# Reading a nanobody interface, mutation by mutation

The target is a DUF2188 domain-containing protein from Aeromicrobium.

Target sequence: MHDAVPAPSDEVETYPRHGLWHNRLIASDGGFLGTHTTRDEAVAAGRDEARWRRVPHVVREVDGSTQRRILDDA

Starting nanobody, numbered sequentially along the chain: DVQLVESGGGLVQAGGSLGLSCAASGTISKNNNMGWYRQAPGKQREMVATSVNGDRTIYADSAKGRFTISRDNAKNTVYLQMNSLKPEDTAVYYCNYLSFSGYVPPKDYWGQGTQVTVSS

The predicted pose of the binder on its target:
């Protein structure tokens, strides 16, 4: 069972690369979280990962812009 | 750095089969995707099949039912078995390796490409 508290700079990033969409955990022990064919699938999965881990969710768009979402911890 | 060595391309008649392989060597990351892309003349490079971290596979619609990607994690090698080949499968096929790590941005590597030509 994991009890680790995330560092303030940790986050989940959803990003496109070569026609696929990926999620990663940006953290000292982070890395790969998944690969999906569509943005919507990747964003949904990334949101769930970020919520579970209690870290922000950042979505990088195809044009390089970013969208940031803070998890609702109610 | 990661180096990729592709093999298996060639000329085959429509309806035939070919197997491609791609071995990764060098600094192999714990988490990575390996996969196959192709580029036909005058077209954009497109994903064909991806082995997601050795656990899952993703196929382009054009490959489903005809192509099978597999991976030998111990050898860091990915294979693409192509059956029921059609002239429209003619392209240069590229191996891709995408590494993941914590704070370091994702980094990908490409093979030199191997020509697959399907004659009618």
């Amino acid at each position: 069972m994991h009890d680790a508290v995330p560092a303030p700079s940790d986050e989940v990033e959803t990003y496109p690369r070569h026609g696929l969409w990926h999620n990663r955990l940006i953290a000292s022990d982070g890395g790969f979280l998944g690969t999906h064919t569509t943005r919507d699938e990747a964003v949904a999965a990334g949101r769930d990962e970020a919520r579970w881990r209690r870290v922000p969710h950042v979505v990088r768009e195809v044009d390089g812009s970013t969208q940031r979402r803070i998890l609702d911890d109610a | 750095d990661v180096q990729l060595v592709e093999s298996g391309g060639g000329l085959v008649q429509a309806g035939g089969s070919l197997g491609l392989s791609c071995a990764a060597s060098g600094t192999i990351s714990k988490n990575n995707n390996m996969g196959w892309y192709r580029q036909a003349p005058g077209k954009q490079r497109e994903m064909v099949a991806t082995s997601v971290n050795g656990d899952r596979t993703i196929y382009a619609d054009s490959a489903k039912g005809r192509f099978t990607i597999s991976r030998d994690n111990a050898k860091n090698t990915v294979y693409l078995q192509m059956n029921s080949l059609k002239p429209e499968d003619t392209a240069v096929y590229y191996c891709n390796y995408l590494s993941f790590s914590g704070y370091v941005p994702p980094k990908d590597y490409w093979g030199q490409g191997t020509q697959v030509t399907v004659s009618s």

All structures and binding effects described here come from computation, not from experiment.

## Design 1: F100V/Y103R

Q: In the binder's CDR3, Phe100 packs against the target's Gly31 and Phe32, while Tyr103 hydrogen-bonds to Asp10 and lies along Ile26, Ala27 and Ser28. What does F100V/Y103R do?

A: Predicted binding is improved, and this becomes the working design. Val100 keeps both contacts and adds the target's Arg24. Arg103 forms a salt bridge with Asp10 and hydrogen bonds with Ser9, while still touching Ile26 and Ala27. The binder's Gly102 and Pro106 also gain backbone hydrogen bonds to the target's Gly30 and Arg17, respectively. Charge pairing and a better fit may both help, but this design cannot separate the two mutations.

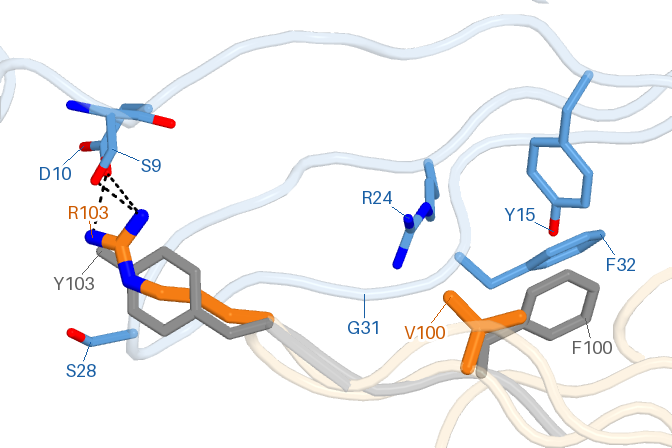
F100V/Y103R, with old side chains in gray, new ones in orange and target residues, including Ser9, Asp10, Arg24 and Phe32, in blue. Each close-up shows one of several predicted models, with close polar atoms joined by dashes; only those that persist from model to model count as bonds in the text.

## Design 2: P105E

Q: Pro105 in CDR3 only grazes the target's Arg24. How does a glutamate fare there?

A: The modelled interaction gets stronger, so P105E joins the working design. Glu105 forms salt bridges with the target's Arg24 and Arg60. Its negative charge probably makes use of a positive patch that proline could not engage.

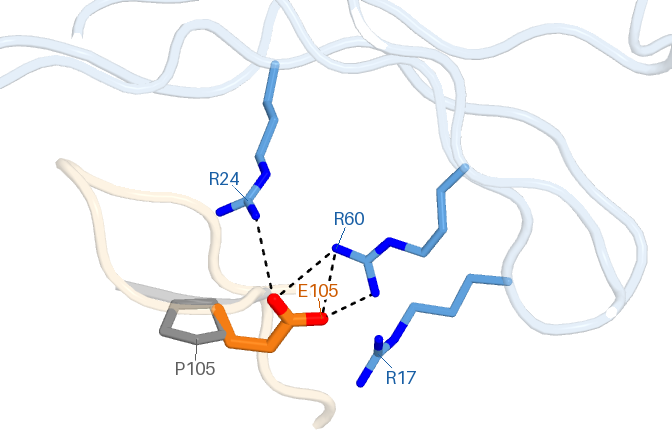
P105E with the target's Arg17, Arg24 and Arg60.

## Design 3: G102P

Q: Gly102 in CDR3 shares a backbone-to-backbone hydrogen bond with the target's Gly30. What follows from G102P?

A: Predicted binding is sharply reduced, and Gly102 stays. Pro102 rests against Gly30 without the hydrogen bond, and the binder's Arg103 loses its bond to the Ser9 backbone. A new bond from the binder's Tyr37 to the target's His18 does not compensate. The loop probably needs glycine's small size and backbone freedom here.

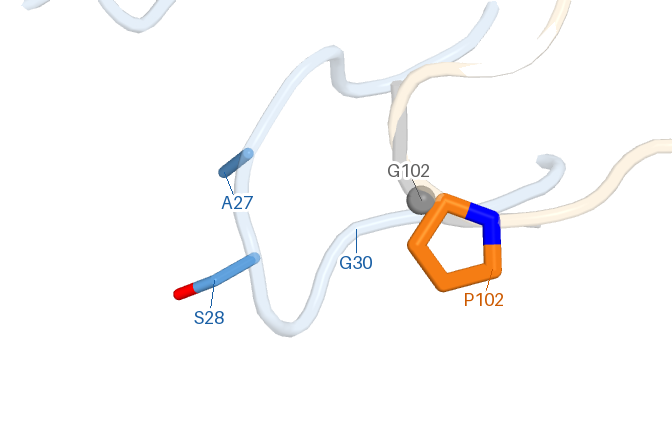
G102P beside the target's Ala27, Ser28 and Gly30.

## Design 4: L98R

Q: Leu98 in CDR3 sits against the target's Arg17 and His22. What happens when it becomes arginine?

A: The design is predicted to bind much more weakly and is set aside. Arg98 keeps both contacts and hydrogen-bonds to His22, but it brings a positive charge close to Arg17. The binder's Asp108 also stops packing against that residue. Repulsion and extra bulk likely outweigh the added bond.

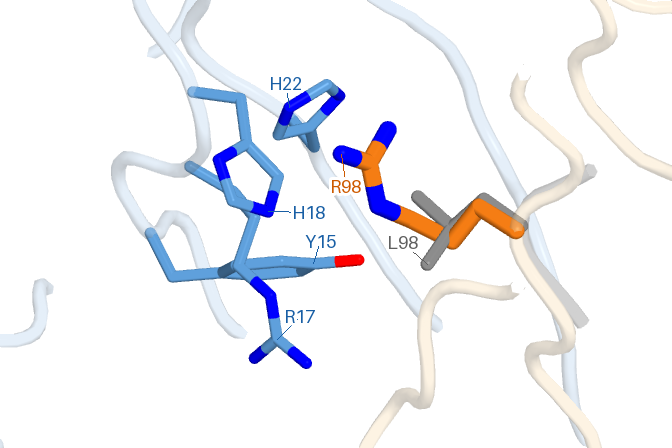
L98R among the target's Tyr15, Arg17, His18 and His22.

## Design 5: V104N

Q: Val104 in CDR3 hydrogen-bonds to the target's Arg24 through its own backbone. Does V104N make a difference?

A: Predicted binding is essentially unchanged, and the working design keeps valine. Asn104 makes the same backbone bond, which suggests that the side chain matters little here.

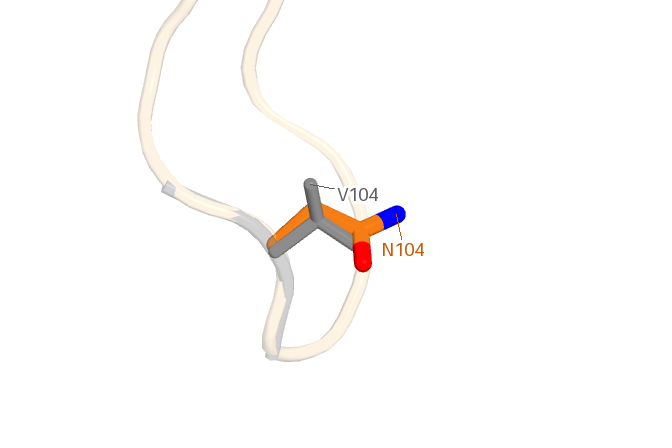
V104N, with no target residue near enough to be drawn.

## Design 6: E105V

Q: The binder's Glu105 pairs with the target's Arg24 and Arg60. What is the effect of a valine in its place?

A: E105V is predicted to diminish binding greatly, so it is dropped. Val105 merely brushes Arg24, and both salt bridges disappear. A short, uncharged side chain apparently offers these arginines little.

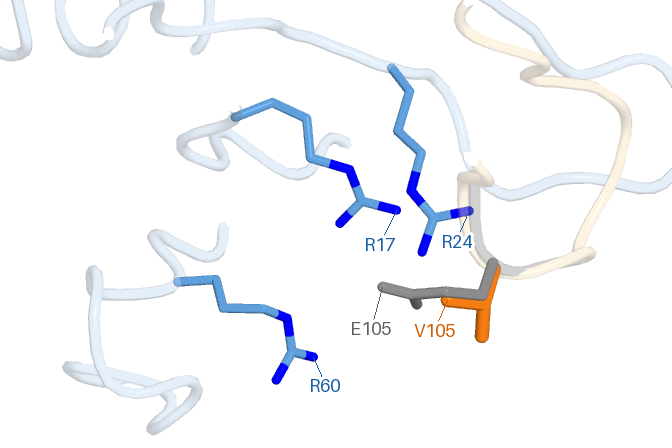
E105V facing the target's Arg17, Arg24 and Arg60.

## Design 7: E105Y

Q: Starting again from Glu105 and its salt bridges to the target's Arg24 and Arg60, what does tyrosine do?

A: The modelled interaction gets much weaker, and glutamate stays. Tyr105 is long enough to pack against Arg60 but forms no salt bridge. Taken with proline and valine, this points to charge, more than reach, as what counts.

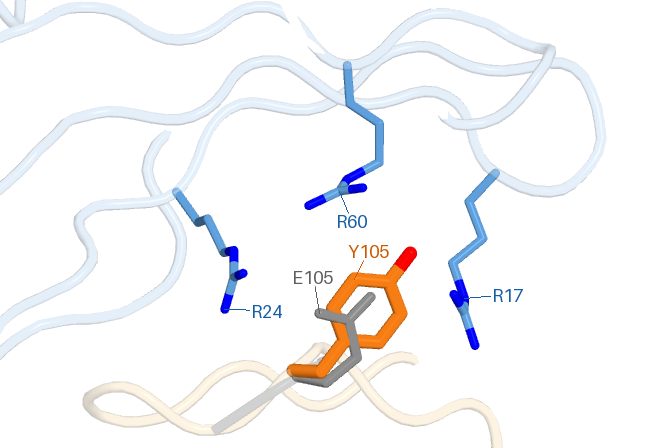
E105Y near the target's Arg17, Arg24 and Arg60.

## Design 8: D108L

Q: Asp108 in CDR3 touches the target's Arg17 and His18, with a salt bridge to the first and a hydrogen bond to the second. How does D108L turn out?

A: Predicted binding is severely reduced, and the mutation is discarded. The complex can no longer be modelled with confidence, so Leu108's contacts are uncertain. Leucine's side chain can make neither polar interaction, which suggests that these help anchor the binder.

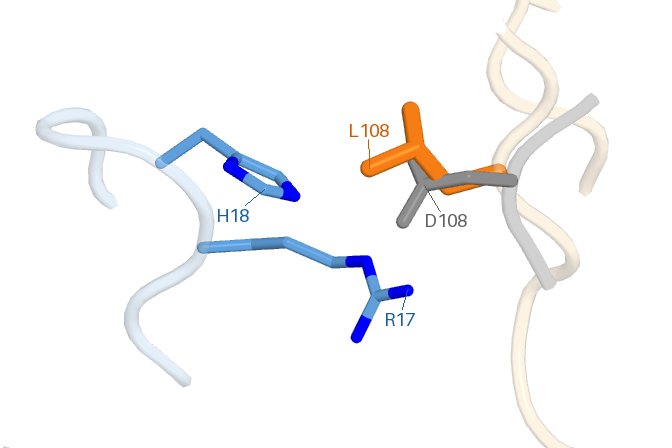
D108L with the target's Arg17 and His18.

## Design 9: L98F

Q: The binder's Leu98 contacts the target's Arg17 and His22. What comes of an aromatic ring there?

A: L98F is predicted to diminish binding markedly, and leucine remains. Phe98 keeps both contacts and adds the target's Tyr15 and Phe32, while the binder's Asn31 loses touch with Phe32. The ring may crowd the site, so touching more residues need not mean fitting better.

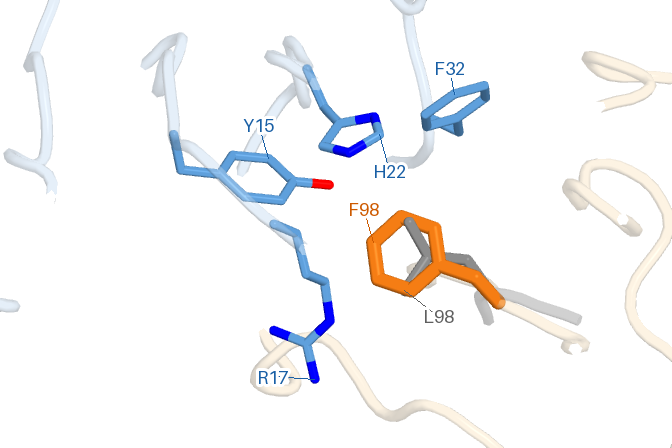
L98F amid the target's Tyr15, Arg17, His22 and Phe32.

## Design 10: I58V

Q: Ile58 in CDR2 packs against the target's Leu20, Thr35 and Thr37. What does removing one methyl group do?

A: This design is predicted to bind more weakly, so Ile58 is retained. Val58 makes only glancing contact with all three residues, and is probably too short to fill the space.

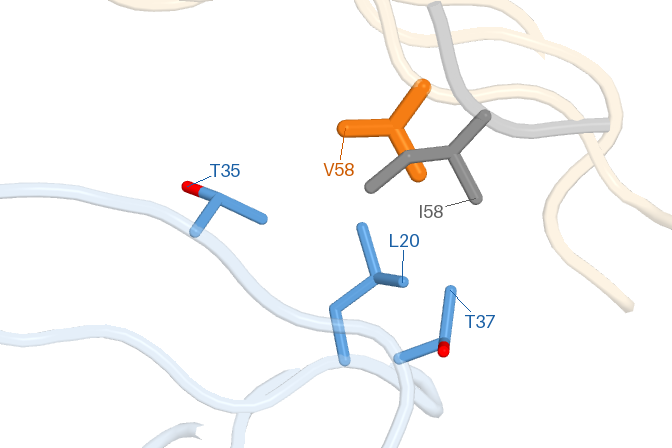
I58V beside the target's Leu20, Thr35 and Thr37.

## Design 11: N33P

Q: Asn33 in CDR1 lies against the target's Phe32 and hydrogen-bonds to Thr35. What happens with proline?

A: N33P is predicted to boost binding and enters the working design. Pro33 still touches Phe32, but the hydrogen bond is gone. The binder's Asn31 and Ile58 also lose contact with Phe32 and Thr37, respectively. The contacts do not explain the gain, though proline may hold the loop in a suitable shape.

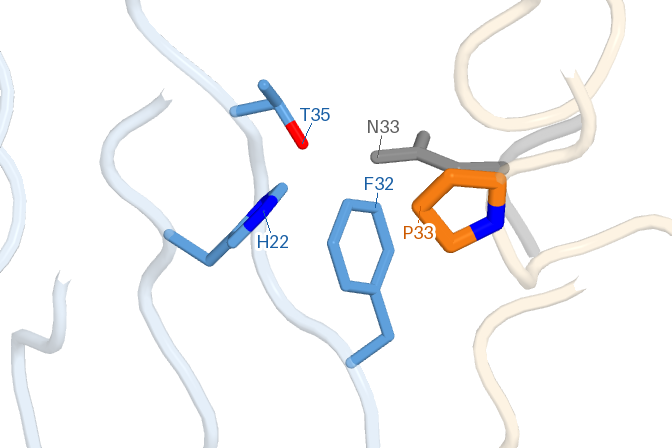
N33P with the target's His22, Phe32 and Thr35.

## Design 12: P33V/I58L

Q: The binder's Pro33 now rests on the target's Phe32, and Ile58 on Thr35. What does P33V/I58L bring?

A: Predicted binding is greatly reduced, and neither mutation is kept. Val33 still touches Phe32, and Leu58 reaches Thr35, His36 and Thr37, while the binder's Asp108 stops packing against the target's Arg17. Lost rigidity at 33 or altered shape at 58 could be responsible, and the two cannot be told apart.

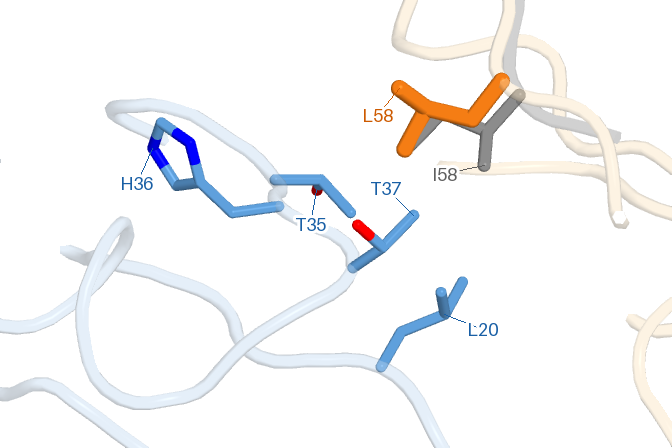
I58L next to the target's Leu20, Thr35, His36 and Thr37.

## Design 13: V100F

Q: The binder's Val100 packs against the target's Arg24, Gly31 and Phe32. What if the original phenylalanine returns?

A: The modelled interaction gets far weaker, so Val100 stays. Phe100 touches the same three residues, leaving the contacts uninformative, but the ring may be too bulky. This single reversal shows that valine matters in its own right in the working design.

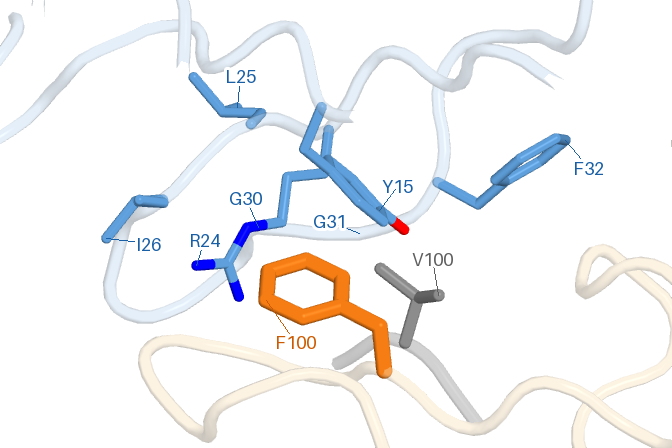
V100F with nearby target residues, including Arg24, Gly31 and Phe32.

## Design 14: P33M/L98Y

Q: The binder's Pro33 touches the target's Phe32, and Leu98 touches Arg17 and His22. How does P33M/L98Y fare?

A: The pair is predicted to diminish binding substantially and is not adopted. Met33 reaches His22, Phe32 and Thr35. Tyr98 hydrogen-bonds to Tyr15 and packs against Arg17 and Phe32, but leaves His22. The binder's Pro106 loses its hold on Tyr15 and Arg17, and Val52 parts from Thr35. Either larger side chain may be displacing its neighbors.

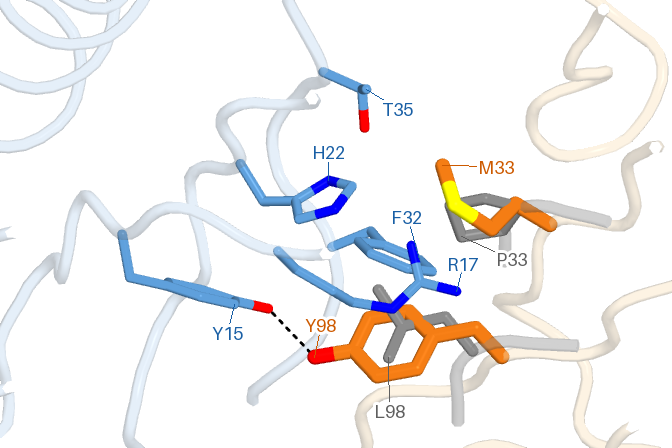
P33M/L98Y among the target's Tyr15, Arg17, His22, Phe32 and Thr35.

## Design 15: R56H/G102T

Q: Arg56 in CDR2 hydrogen-bonds to the backbone of the target's Thr35, and the binder's Gly102 to that of Gly30. What is the result of R56H/G102T?

A: The design is predicted to bind far more weakly, and both mutations are left behind. His56 scarcely reaches Thr35. Thr102 trades the Gly30 bond for one to the Ala27 backbone, and the binder's Arg103 loses its bonds to Ser9 and Asp10. As with proline, a side chain at 102 seems to disturb the loop, although R56H may share the blame.

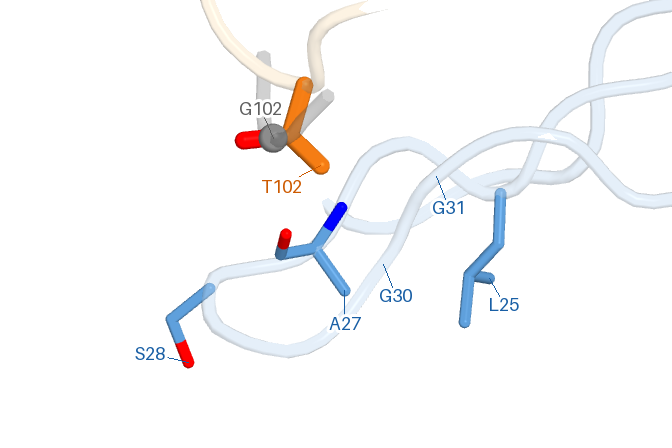
G102T with target residues including Ala27, Ser28 and Gly30.

## Design 16: S101G

Q: Ser101 in CDR3 lightly touches the target's Gly30 and Gly31. What does removing its side chain do?

A: Predicted binding is about the same, and serine is retained. Gly101 makes the same faint contacts, so the hydroxyl appears to contribute little.

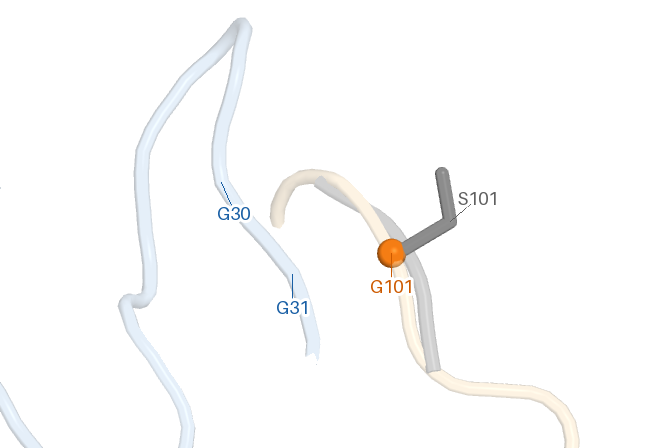
S101G beside the target's Gly30 and Gly31.

## Design 17: L98F

Q: The binder's Leu98 still lies against the target's Arg17 and His22. How does L98F behave now that Pro33 is present?

A: Predicted binding is reduced, though less steeply than before, and Leu98 stays. Phe98 contacts Tyr15 and Arg17 but not His22. The binder's Asn96 gains a hydrogen bond to Arg17, while Pro106 loses Tyr15 and Arg17, and Thr50 loses the target's Leu20. Again, the ring seems to fit at its neighbors' expense.

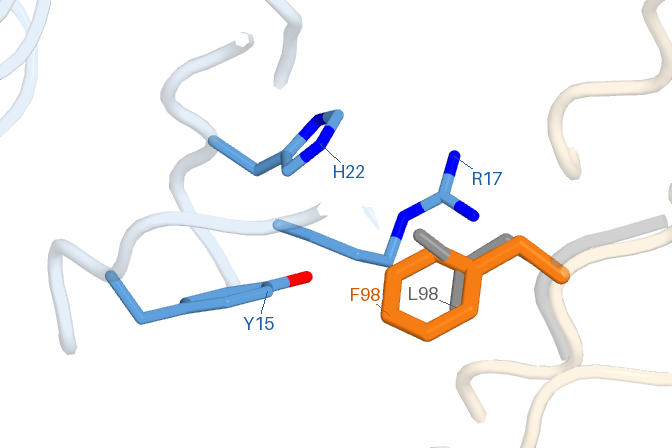
L98F with the target's Tyr15, Arg17 and His22.

## Design 18: S101D

Q: The binder's Ser101 skims the target's Gly30 and Gly31. What does a negative charge do here?

A: The modelled interaction is roughly unchanged, and S101D is not carried forward. Asp101 just brushes Gly30 and finds no charged partner, which likely explains the lack of effect.

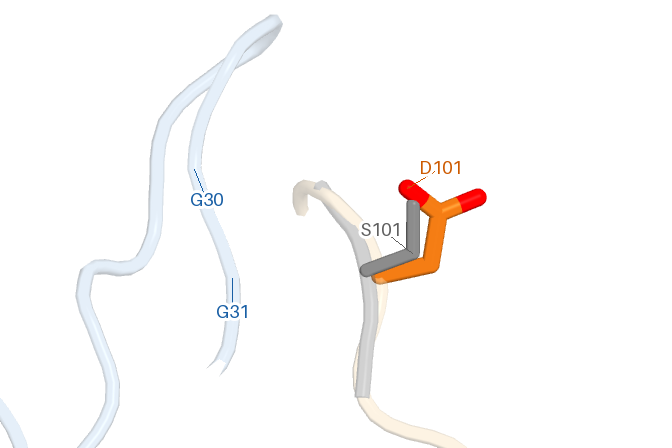
S101D near the target's Gly30 and Gly31.

## Design 19: S101N

Q: What about asparagine in place of the binder's Ser101, at that same light contact with the target's Gly30 and Gly31?

A: Predicted binding again holds about level, and the working design stands. Asn101 only grazes Gly30. This position appears to lie at the margin of the interface.

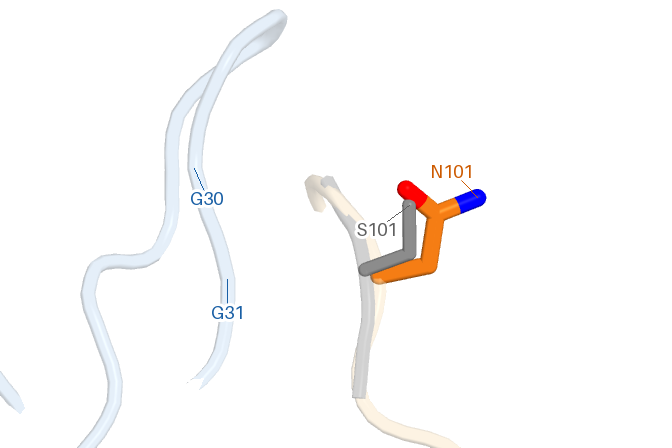
S101N with the target's Gly30 and Gly31.

## What this target wants

The best design overall is design 11, which carries N33P/F100V/Y103R/P105E. It has a confidently modelled interface and is predicted to bind far more tightly than the starting nanobody.

Final sequence: DVQLVESGGGLVQAGGSLGLSCAASGTISKNNPMGWYRQAPGKQREMVATSVNGDRTIYADSAKGRFTISRDNAKNTVYLQMNSLKPEDTAVYYCNYLSVSGRVEPKDYWGQGTQVTVSS

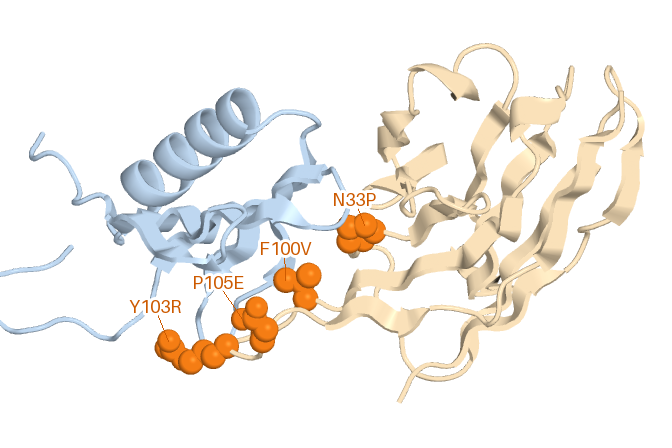
The whole final complex, with the target in pale blue, the binder in pale orange and side chains that differ from the start as orange spheres.

The predictions favor a CDR3 that matches the target's charges. The binder's Glu105 pairs with the target's Arg24 and Arg60, and Asp108 with Arg17 and His18. The binder's Arg103 complements the target's Asp10 and bonds to Ser9, although it was never tested alone.

For packing, they favor modest aliphatic side chains on the binder: Leu98 against Arg17 and His22, Val100 against Arg24, Gly31 and Phe32, and Ile58 against Thr35. Proline at 33 and glycine at 102 are preferred, probably for the loop shapes they allow. Positions 101 and 104 tolerate the substitutions tried.

The predictions argue against removing the negative charge at 105 or 108, putting a positive charge at 98, placing aromatic rings at 98 or 100, shortening Ile58, or adding a side chain at 102. Across these designs, matched charge and fit are better guides to predicted binding than how much of the target a side chain touches.